User: The target is an HU family DNA-binding protein from Bacteroidales.
Target sequence: MNNKELITSVAMKMNITKSETQELLDSFLECCISQLKEGNSIGFQSFGVFDVVKRVERVSVHPSTKKRSLIPPKLVLNFKQSLILKEKINTKL
Starting binder: SDFRMLMYVMKTKEAQDEWMDIQNEYDEILLEMIANGEDTPEKVAELYEKAEDDLEEMVFDNNGDVIPFRIYSNGKPFEITVREKQ

A model of the two together, with the target as the first chain:
């Protein structure tokens, strides 16, 4: 499903224009990104929690050459699913 | 209550853990109801109302560490826009 198909589907279900739908989705994503950048987590009821964890600086060892590399720190998006979501994925809930 | 709380922002790890514990508690109750064939629409609605009450109390008790979002009825402005650029 591409962005155009998603916008059309949501606009139809909500009985609003495609333009309004795109604005809502853009604003929603911008809000989510803003919160995640601040180090906050975002919980979706019956779905799960998105948070950002800092992966610390670490040393990597090449398996063949045994050569050591320094991996810089970075922020990584993490997701913890709810029990209901886990069940829905594995069954027909 | 006319509105469901679908999305929450948690500003601390403690708030995130508390929120998830509440979600999992009610998820477990619902899964048990389904397994026992007790998940009538009325009982499920009642369970969700209790969950919303607990979540609202958590939001109140956490004063600013948990911020709920709500989806408004069709025909009203979508409220979750704007807030966060500032």
């Amino acid at each position: 499903m591409n962005n155009k198909e998603l916008i059309t589907s949501v606009a139809m279900k909500m009985n609003i224009t495609k333009s309004e739908t795109q604005e809502l989705l853009d604003s929603f994503l911008e809000c989510c990104i803003s919160q995640l950048k601040e180090g906050n987590s975002i919980g979706f009821q019956s779905f799960g929690v998105f948070d950002v964890v800092k992966r610390v600086e670490r040393v990597s060892v090449h398996p063949s050459t045994k050569k050591r590399s320094l991996i810089p720190p970075k922020l990584v998006l993490n997701f913890k699913q709810s029990l209901i979501l886990k069940e829905k994925i594995n069954t027909k809930l | 209550s006319d509105f469901r709380m679908l999305m929450y922002v948690m500003k601390t790890k403690e708030a995130q853990d508390e929120w998830m514990d509440i979600q999992n508690e009610y998820d477990e109750i619902l899964l048990e109801m389904i397994a026992n064939g007790e998940d009538t629409p009325e009982k499920v609605a009642e369970l969700y109302e209790k969950a919303e009450d607990d979540l609202e109390e958590m939001v109140f008790d956490n004063n600013g560490d948990v911020i709920p979002f709500r989806i408004y009825s069709n025909g009203k402005p979508f409220e979750i826009t704007v807030r966060e650029k500032q």

Reply: All structures and binding effects here are computed predictions, not measurements.

User: What happens if the binder takes Leu6Phe, Val9Leu, Asp27Glu and Leu55Lys?

Reply: Predicted affinity is far lower, and the mutant has no reliable docked structure. Originally, Leu6 and Val9 in the binder's first strand meet the target's Gln45, Gln35 and Asn40, while Asp27 in its first helix hydrogen-bonds to the backbone of the target's Leu83 and Ile84. Longer glutamate might overshoot those partners, but no single mutation can be blamed.

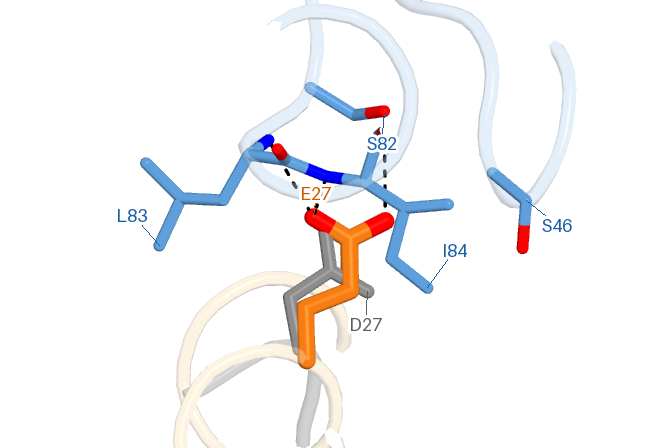
Asp27Glu near the target's Ser46, Ser82, Leu83 and Ile84, with the old side chain gray, the new one orange and target residues blue. Each close-up shows one of several predicted models, with close polar atoms joined by dashes; only those that persist from model to model count as bonds in the text.

User: What about Val9Gly, Asp27Ala, Leu31Met and Glu84Leu?

Reply: Computed binding goes down sharply, leaving the complex uncertain. Glycine removes Val9's side chain, alanine cannot make Asp27's side-chain hydrogen bonds, and methionine reshapes a residue resting against the target's Ile84 and Glu87. Any of these could contribute.

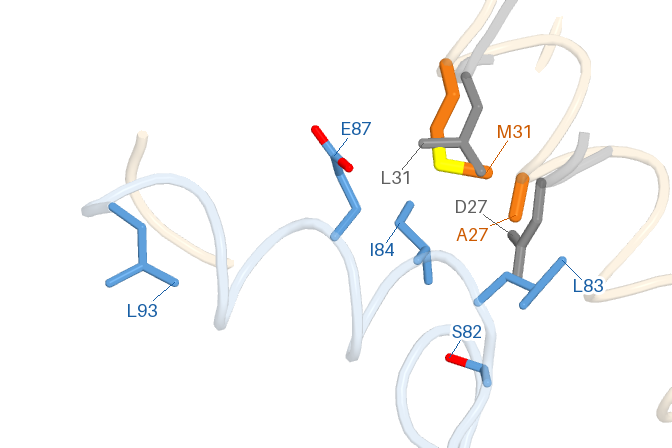
Asp27Ala and Leu31Met beside the target's Ser82, Leu83, Ile84, Glu87 and Leu93.

User: And Met10Gln, Gln16His, Asn24Gln and Leu55Phe?

Reply: This mutant is expected to be a weaker binder. No dependable pose emerges. In the starting binder, Met10 and Gln16 cover the target's Ser41 and Val49, Gln16 hydrogen-bonds to its Asp51, and Asn24 touches its Leu83. Histidine may miss the bond to Asp51, though that is not tested separately.

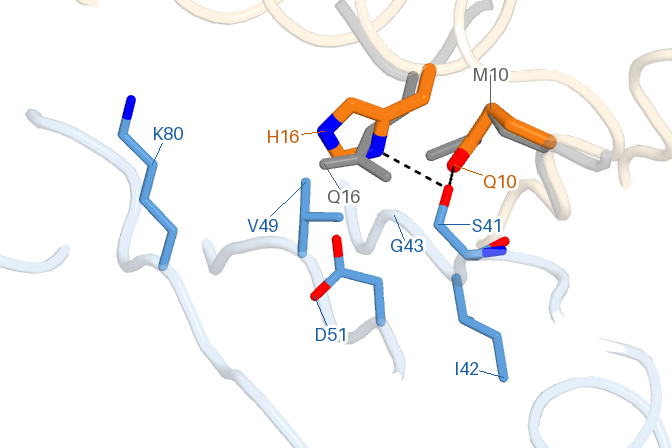
Met10Gln and Gln16His with the target's Ser41, Val49, Asp51 and Lys80.

User: How do Val9Ile, Leu31Met, Phe69Tyr and Ile80Thr fare?

Reply: They are expected to reduce affinity greatly. The binder's Phe69 and Ile80, on its second and third strands, originally lie against the target's Cys31 and Phe28. Adding hydroxyl groups to this nonpolar patch could be costly, but with no trustworthy pose and simultaneous changes, the cause stays open.

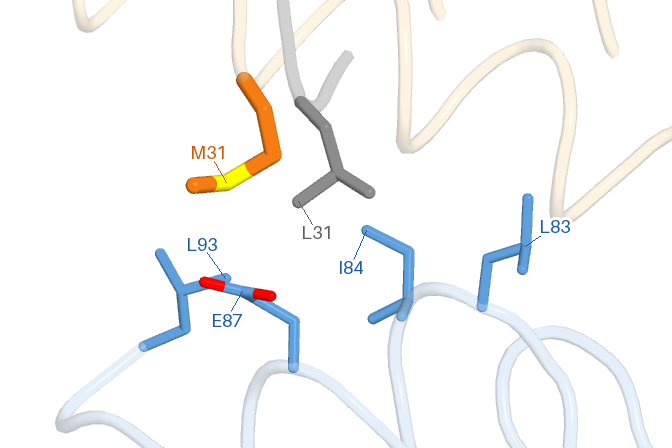
Leu31Met, laid onto the earlier design's pose, near the target's Leu83, Ile84, Glu87 and Leu93.

User: What does Met7Lys do alone?

Reply: Predicted affinity is lower, and the mutant's placement is unclear. Met7 reaches from the first strand into the target's Phe28, Ile42 and Phe44. Lysine is similarly long, but burying its charge among these hydrophobic residues is probably unfavorable. The starting binder remains the current lead.

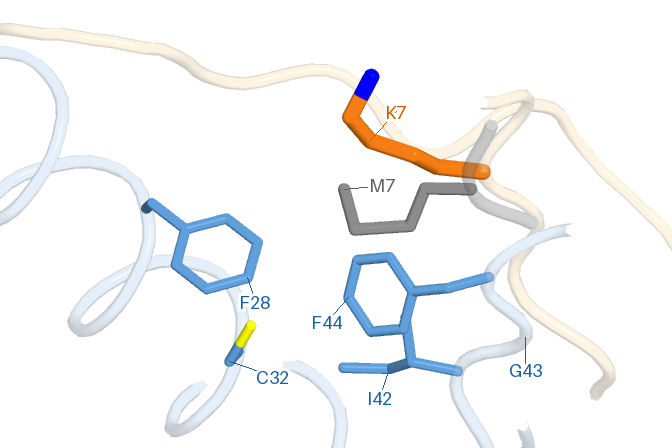
Met7Lys among the target's Phe28, Cys32, Ile42 and Phe44.

User: What about Met20Tyr, Glu28Lys, Tyr48Asp and Glu49Arg?

Reply: Computed binding goes up, and this mutant becomes the current lead. In the first helix, Met20 touches the target's Val49; tyrosine keeps that contact, reaches Lys80 and hydrogen-bonds to Gln81's backbone. The binder's Lys28 sits more fully against the target's Leu83, and Asn24 gains a bond to Leu83's backbone, although Phe69 leaves the target's Cys31. Asp48 and Arg49 make no lasting contact. Tyr20 is a plausible contributor, but the gain belongs to the set.

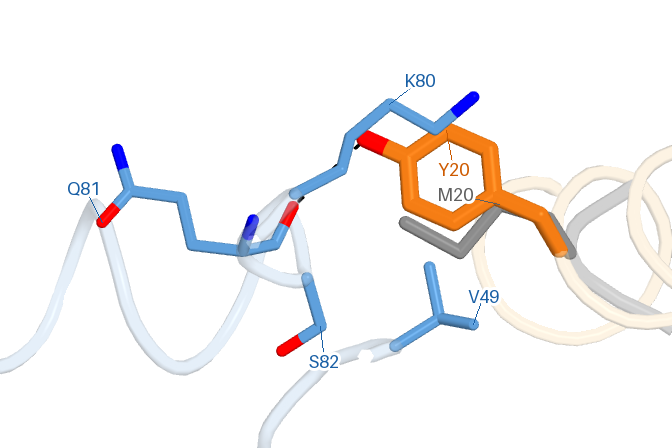
Met20Tyr with the target's Val49, Lys80, Gln81 and Ser82.

User: And adding Pro68Glu?

Reply: The mutant is expected to be a much stronger binder, so it takes over as the current lead. Neither residue at this second-strand position steadily touches the target. Elsewhere, the binder's Phe3, Met7 and Tyr8 gain packing with the target's Met14, Cys31 and Gly43, respectively, while Met10 and Lys11 lose packing with its Ser41 and Asn40. Proline restricts the backbone and lacks an amide hydrogen, so replacing it may let the sheet settle better.

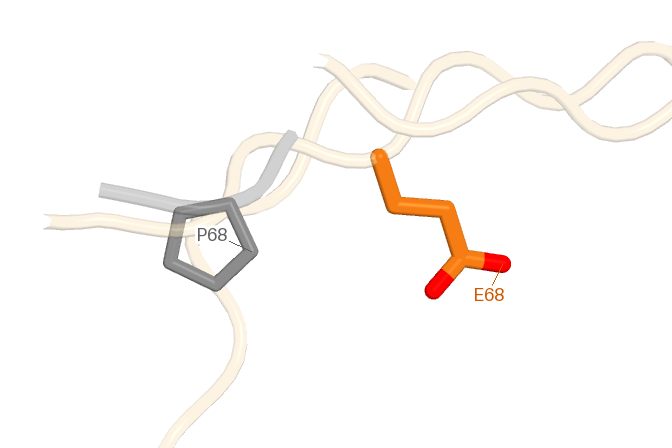
Pro68Glu, with the old binder laid onto the new pose and no target residue close enough to draw.

User: What follows from Tyr8Ile, Tyr20Leu, Asp48Ala and Phe78Ile?

Reply: Predicted affinity is far lower than the current lead's, with no convincing complex. Aromatic rings disappear from Tyr8, against the target's Gly43, and from Phe78, against its Glu23 and Leu24. Leucine also lacks Tyr20's hydrogen-bonding hydroxyl. These losses may add up, but cannot be separated.

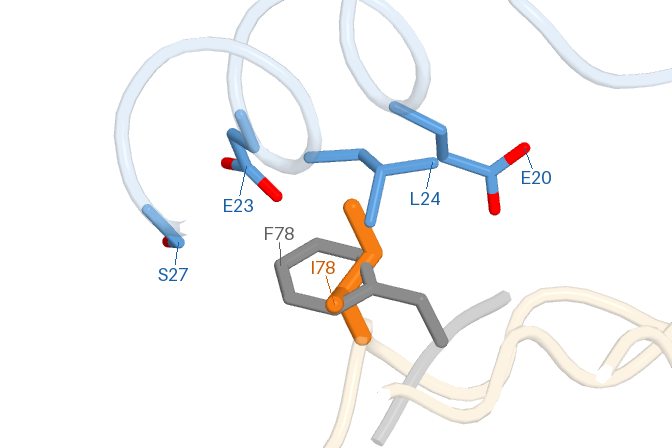
Phe78Ile near the target's Glu20, Glu23, Leu24 and Ser27.

User: How about Asn24His?

Reply: It is expected to reduce affinity substantially. Asn24 hydrogen-bonds to the backbone of the target's Leu83, whereas histidine only leans against that residue. The binder's Met10 and Lys11 regain their earlier packing, but Phe3, Met5 and Met7 lose the target's Met14, Phe28 and Cys31. The bulkier ring seems to both break a useful bond and shift the binder.

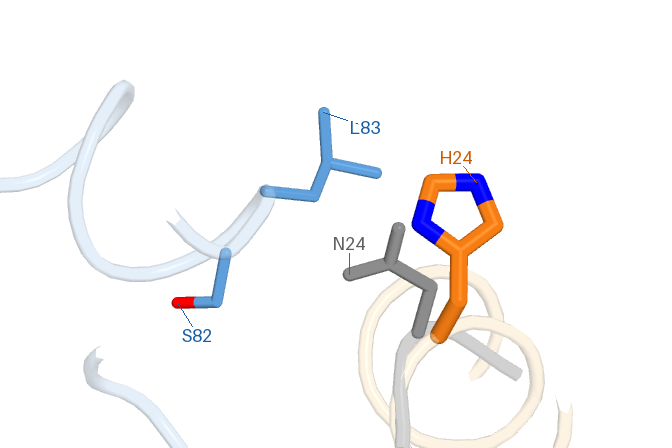
Asn24His beside the target's Ser82 and Leu83.

User: And Tyr8Ile, Lys11Tyr, Lys28Tyr and Leu55Ile?

Reply: Computed binding goes down steeply, and the docking is unresolved. In the current lead, Tyr8, Lys28 and Leu55 rest on the target's Gly43, Leu83 and Gln45, while Lys11 only grazes its Asn40. Both mutants containing Tyr8Ile fare badly, which casts suspicion on it without isolating it.

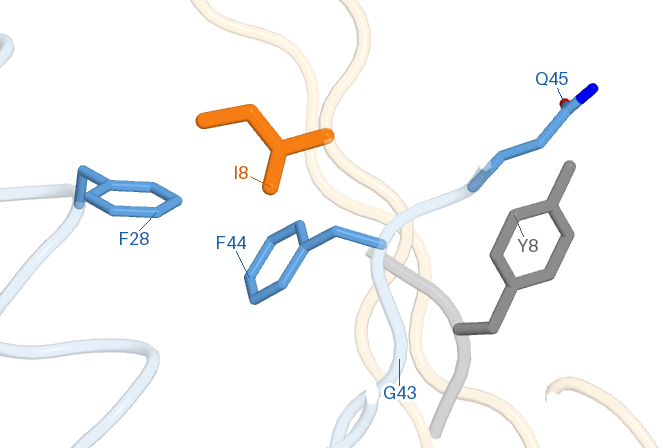
Tyr8Ile, laid onto the earlier design's pose, near the target's Phe28, Gly43, Phe44 and Gln45.

User: What does Glu52Met do?

Reply: Predicted affinity is essentially unchanged, and the current lead stays. Either side chain at this second-helix position merely brushes the target's Gln45, so its charge probably matters little.

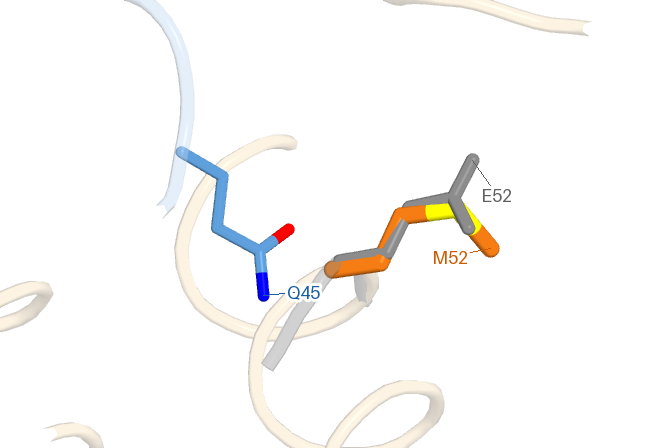
Glu52Met near the target's Gln45.

User: What about Phe69Asp?

Reply: This is expected to be a much weaker binder. In the current lead, Phe69 nestles against the target's Phe28 and Cys31; aspartate holds neither. The binder's Met7 and Ile67 also lose Cys31, and Gln23 loses its packing with the target's Gln45. A short, charged side chain appears ill suited to this hydrophobic cluster.

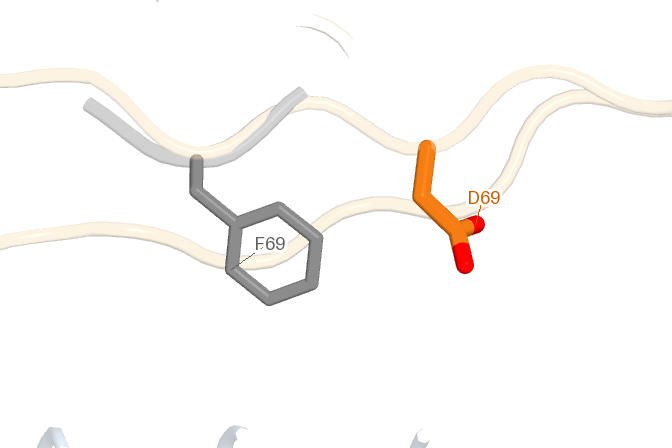
Phe69Asp, with the old binder laid onto the new pose and no target residue close enough to draw.

User: And Phe69Ile?

Reply: Computed binding goes down, though less than with aspartate. Isoleucine loses the target's Phe28 and hardly reaches Cys31. The binder's Ile71 picks up Phe28 and Gln16 bonds to the target's Ser41, but Tyr8, Gln23 and Ile67 lose packing. Being hydrophobic seems insufficient here; the ring's reach and shape probably count too.

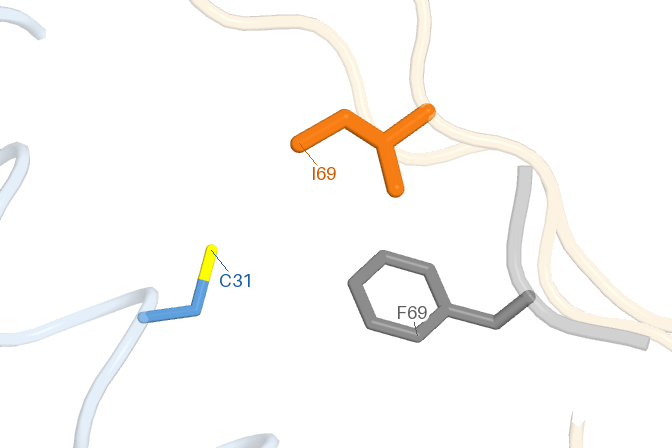
Phe69Ile near the target's Cys31, with the old binder laid onto the new pose.

User: How does Met10Asn compare?

Reply: Computed binding stays about level, so the current lead keeps methionine. Asparagine gives up the target's Val49, and the binder's Gln23 loses packing with the target's Gln45, but hydrogen bonding to the target's Ser41 survives. Position 10 apparently works mainly through its backbone, making it an unclear suspect in the earlier mutant containing Met10Gln.

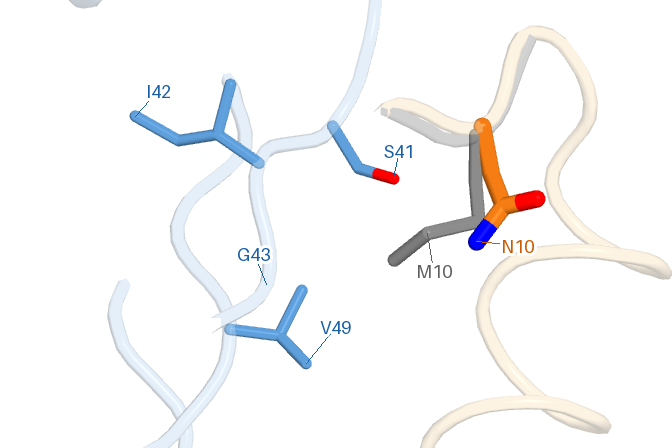
Met10Asn with the target's Ser41, Ile42, Gly43 and Val49.

User: What about Phe3Tyr, Trp19Arg, Pro77His and Phe78Arg?

Reply: Predicted affinity is much lower, and no credible pose results. In the first helix, Trp19 spreads across the target's Gly43, Phe44, Gln45 and Val49. Phe3 meets the target's Met14, Pro77 its Glu20, and Phe78 its Glu23 and Leu24. Replacing broad rings with charged arginines may spoil the packing, although individual effects are unknown.

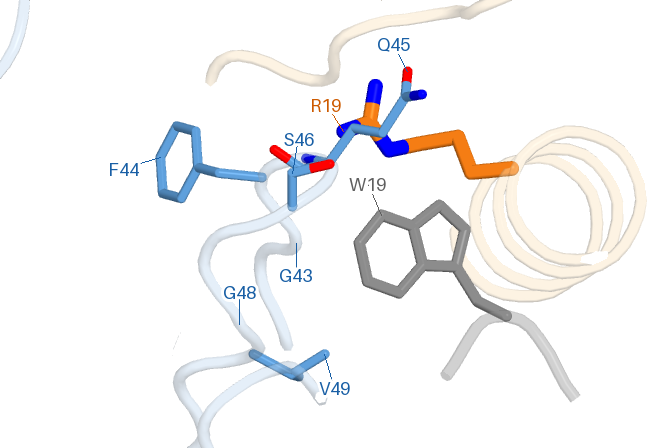
Trp19Arg, laid onto the earlier design's pose, near the target's Gly43, Phe44, Gln45, Ser46 and Val49.

User: And Phe3Pro?

Reply: It is expected to leave affinity about the same, and is not carried forward. Proline still contacts the target's Met14, suggesting that this spot near the binder's N terminus needs no aromatic ring.

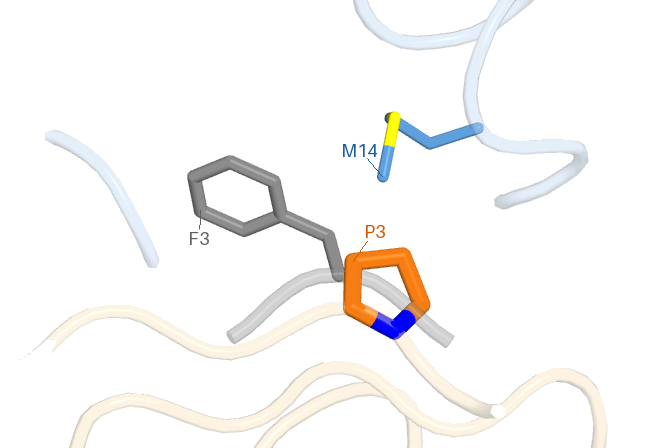
Phe3Pro beside the target's Met14.

User: Which design is best overall?

Reply: The current lead, carrying Met20Tyr, Glu28Lys, Tyr48Asp, Glu49Arg and Pro68Glu. Its interface is confidently modelled, and its predicted affinity is far higher than the starting binder's.
Final binder: SDFRMLMYVMKTKEAQDEWYDIQNEYDKILLEMIANGEDTPEKVAELDRKAEDDLEEMVFDNNGDVIEFRIYSNGKPFEITVREKQ

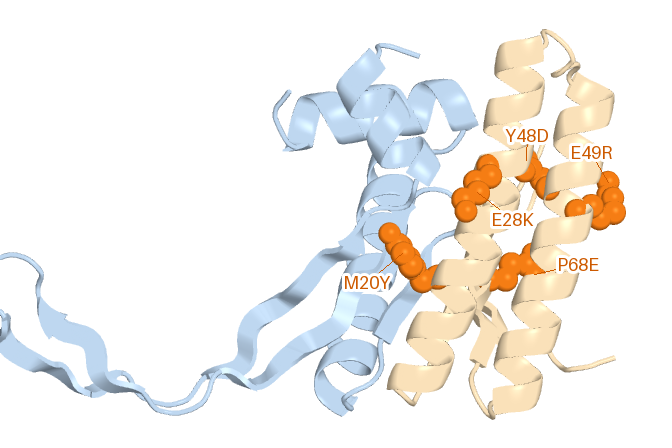
The final complex, with the target pale blue, the binder pale orange and side chains that differ from the start as orange spheres.

User: What does this target want from a binder?

Reply: The predictions favor hydrophobic cover for the target's Phe28, Cys31, Ile42 and Phe44, chiefly methionine at binder position 7 and an aromatic ring at 69. They also favor a small hydrogen-bonding amide at 24, facing the backbone of the target's Leu83, and glutamate over proline at 68.

The best model pairs the backbone of binder positions 8 and 10 with the target's Gly43 and Ser41. It places the rings of Trp19 and Tyr20 over the target's Val49 and Phe78 against its Leu24, with Gln16 bonding to its Asp51 and Asp27 to the backbone of its Leu83 and Ile84. These side chains look worth keeping, though none is tested alone.

Binder positions 3, 10 and 52 tolerate the single substitutions tried. The predictions argue against charge at 7 or 69, a smaller side chain at 69, and histidine at 24.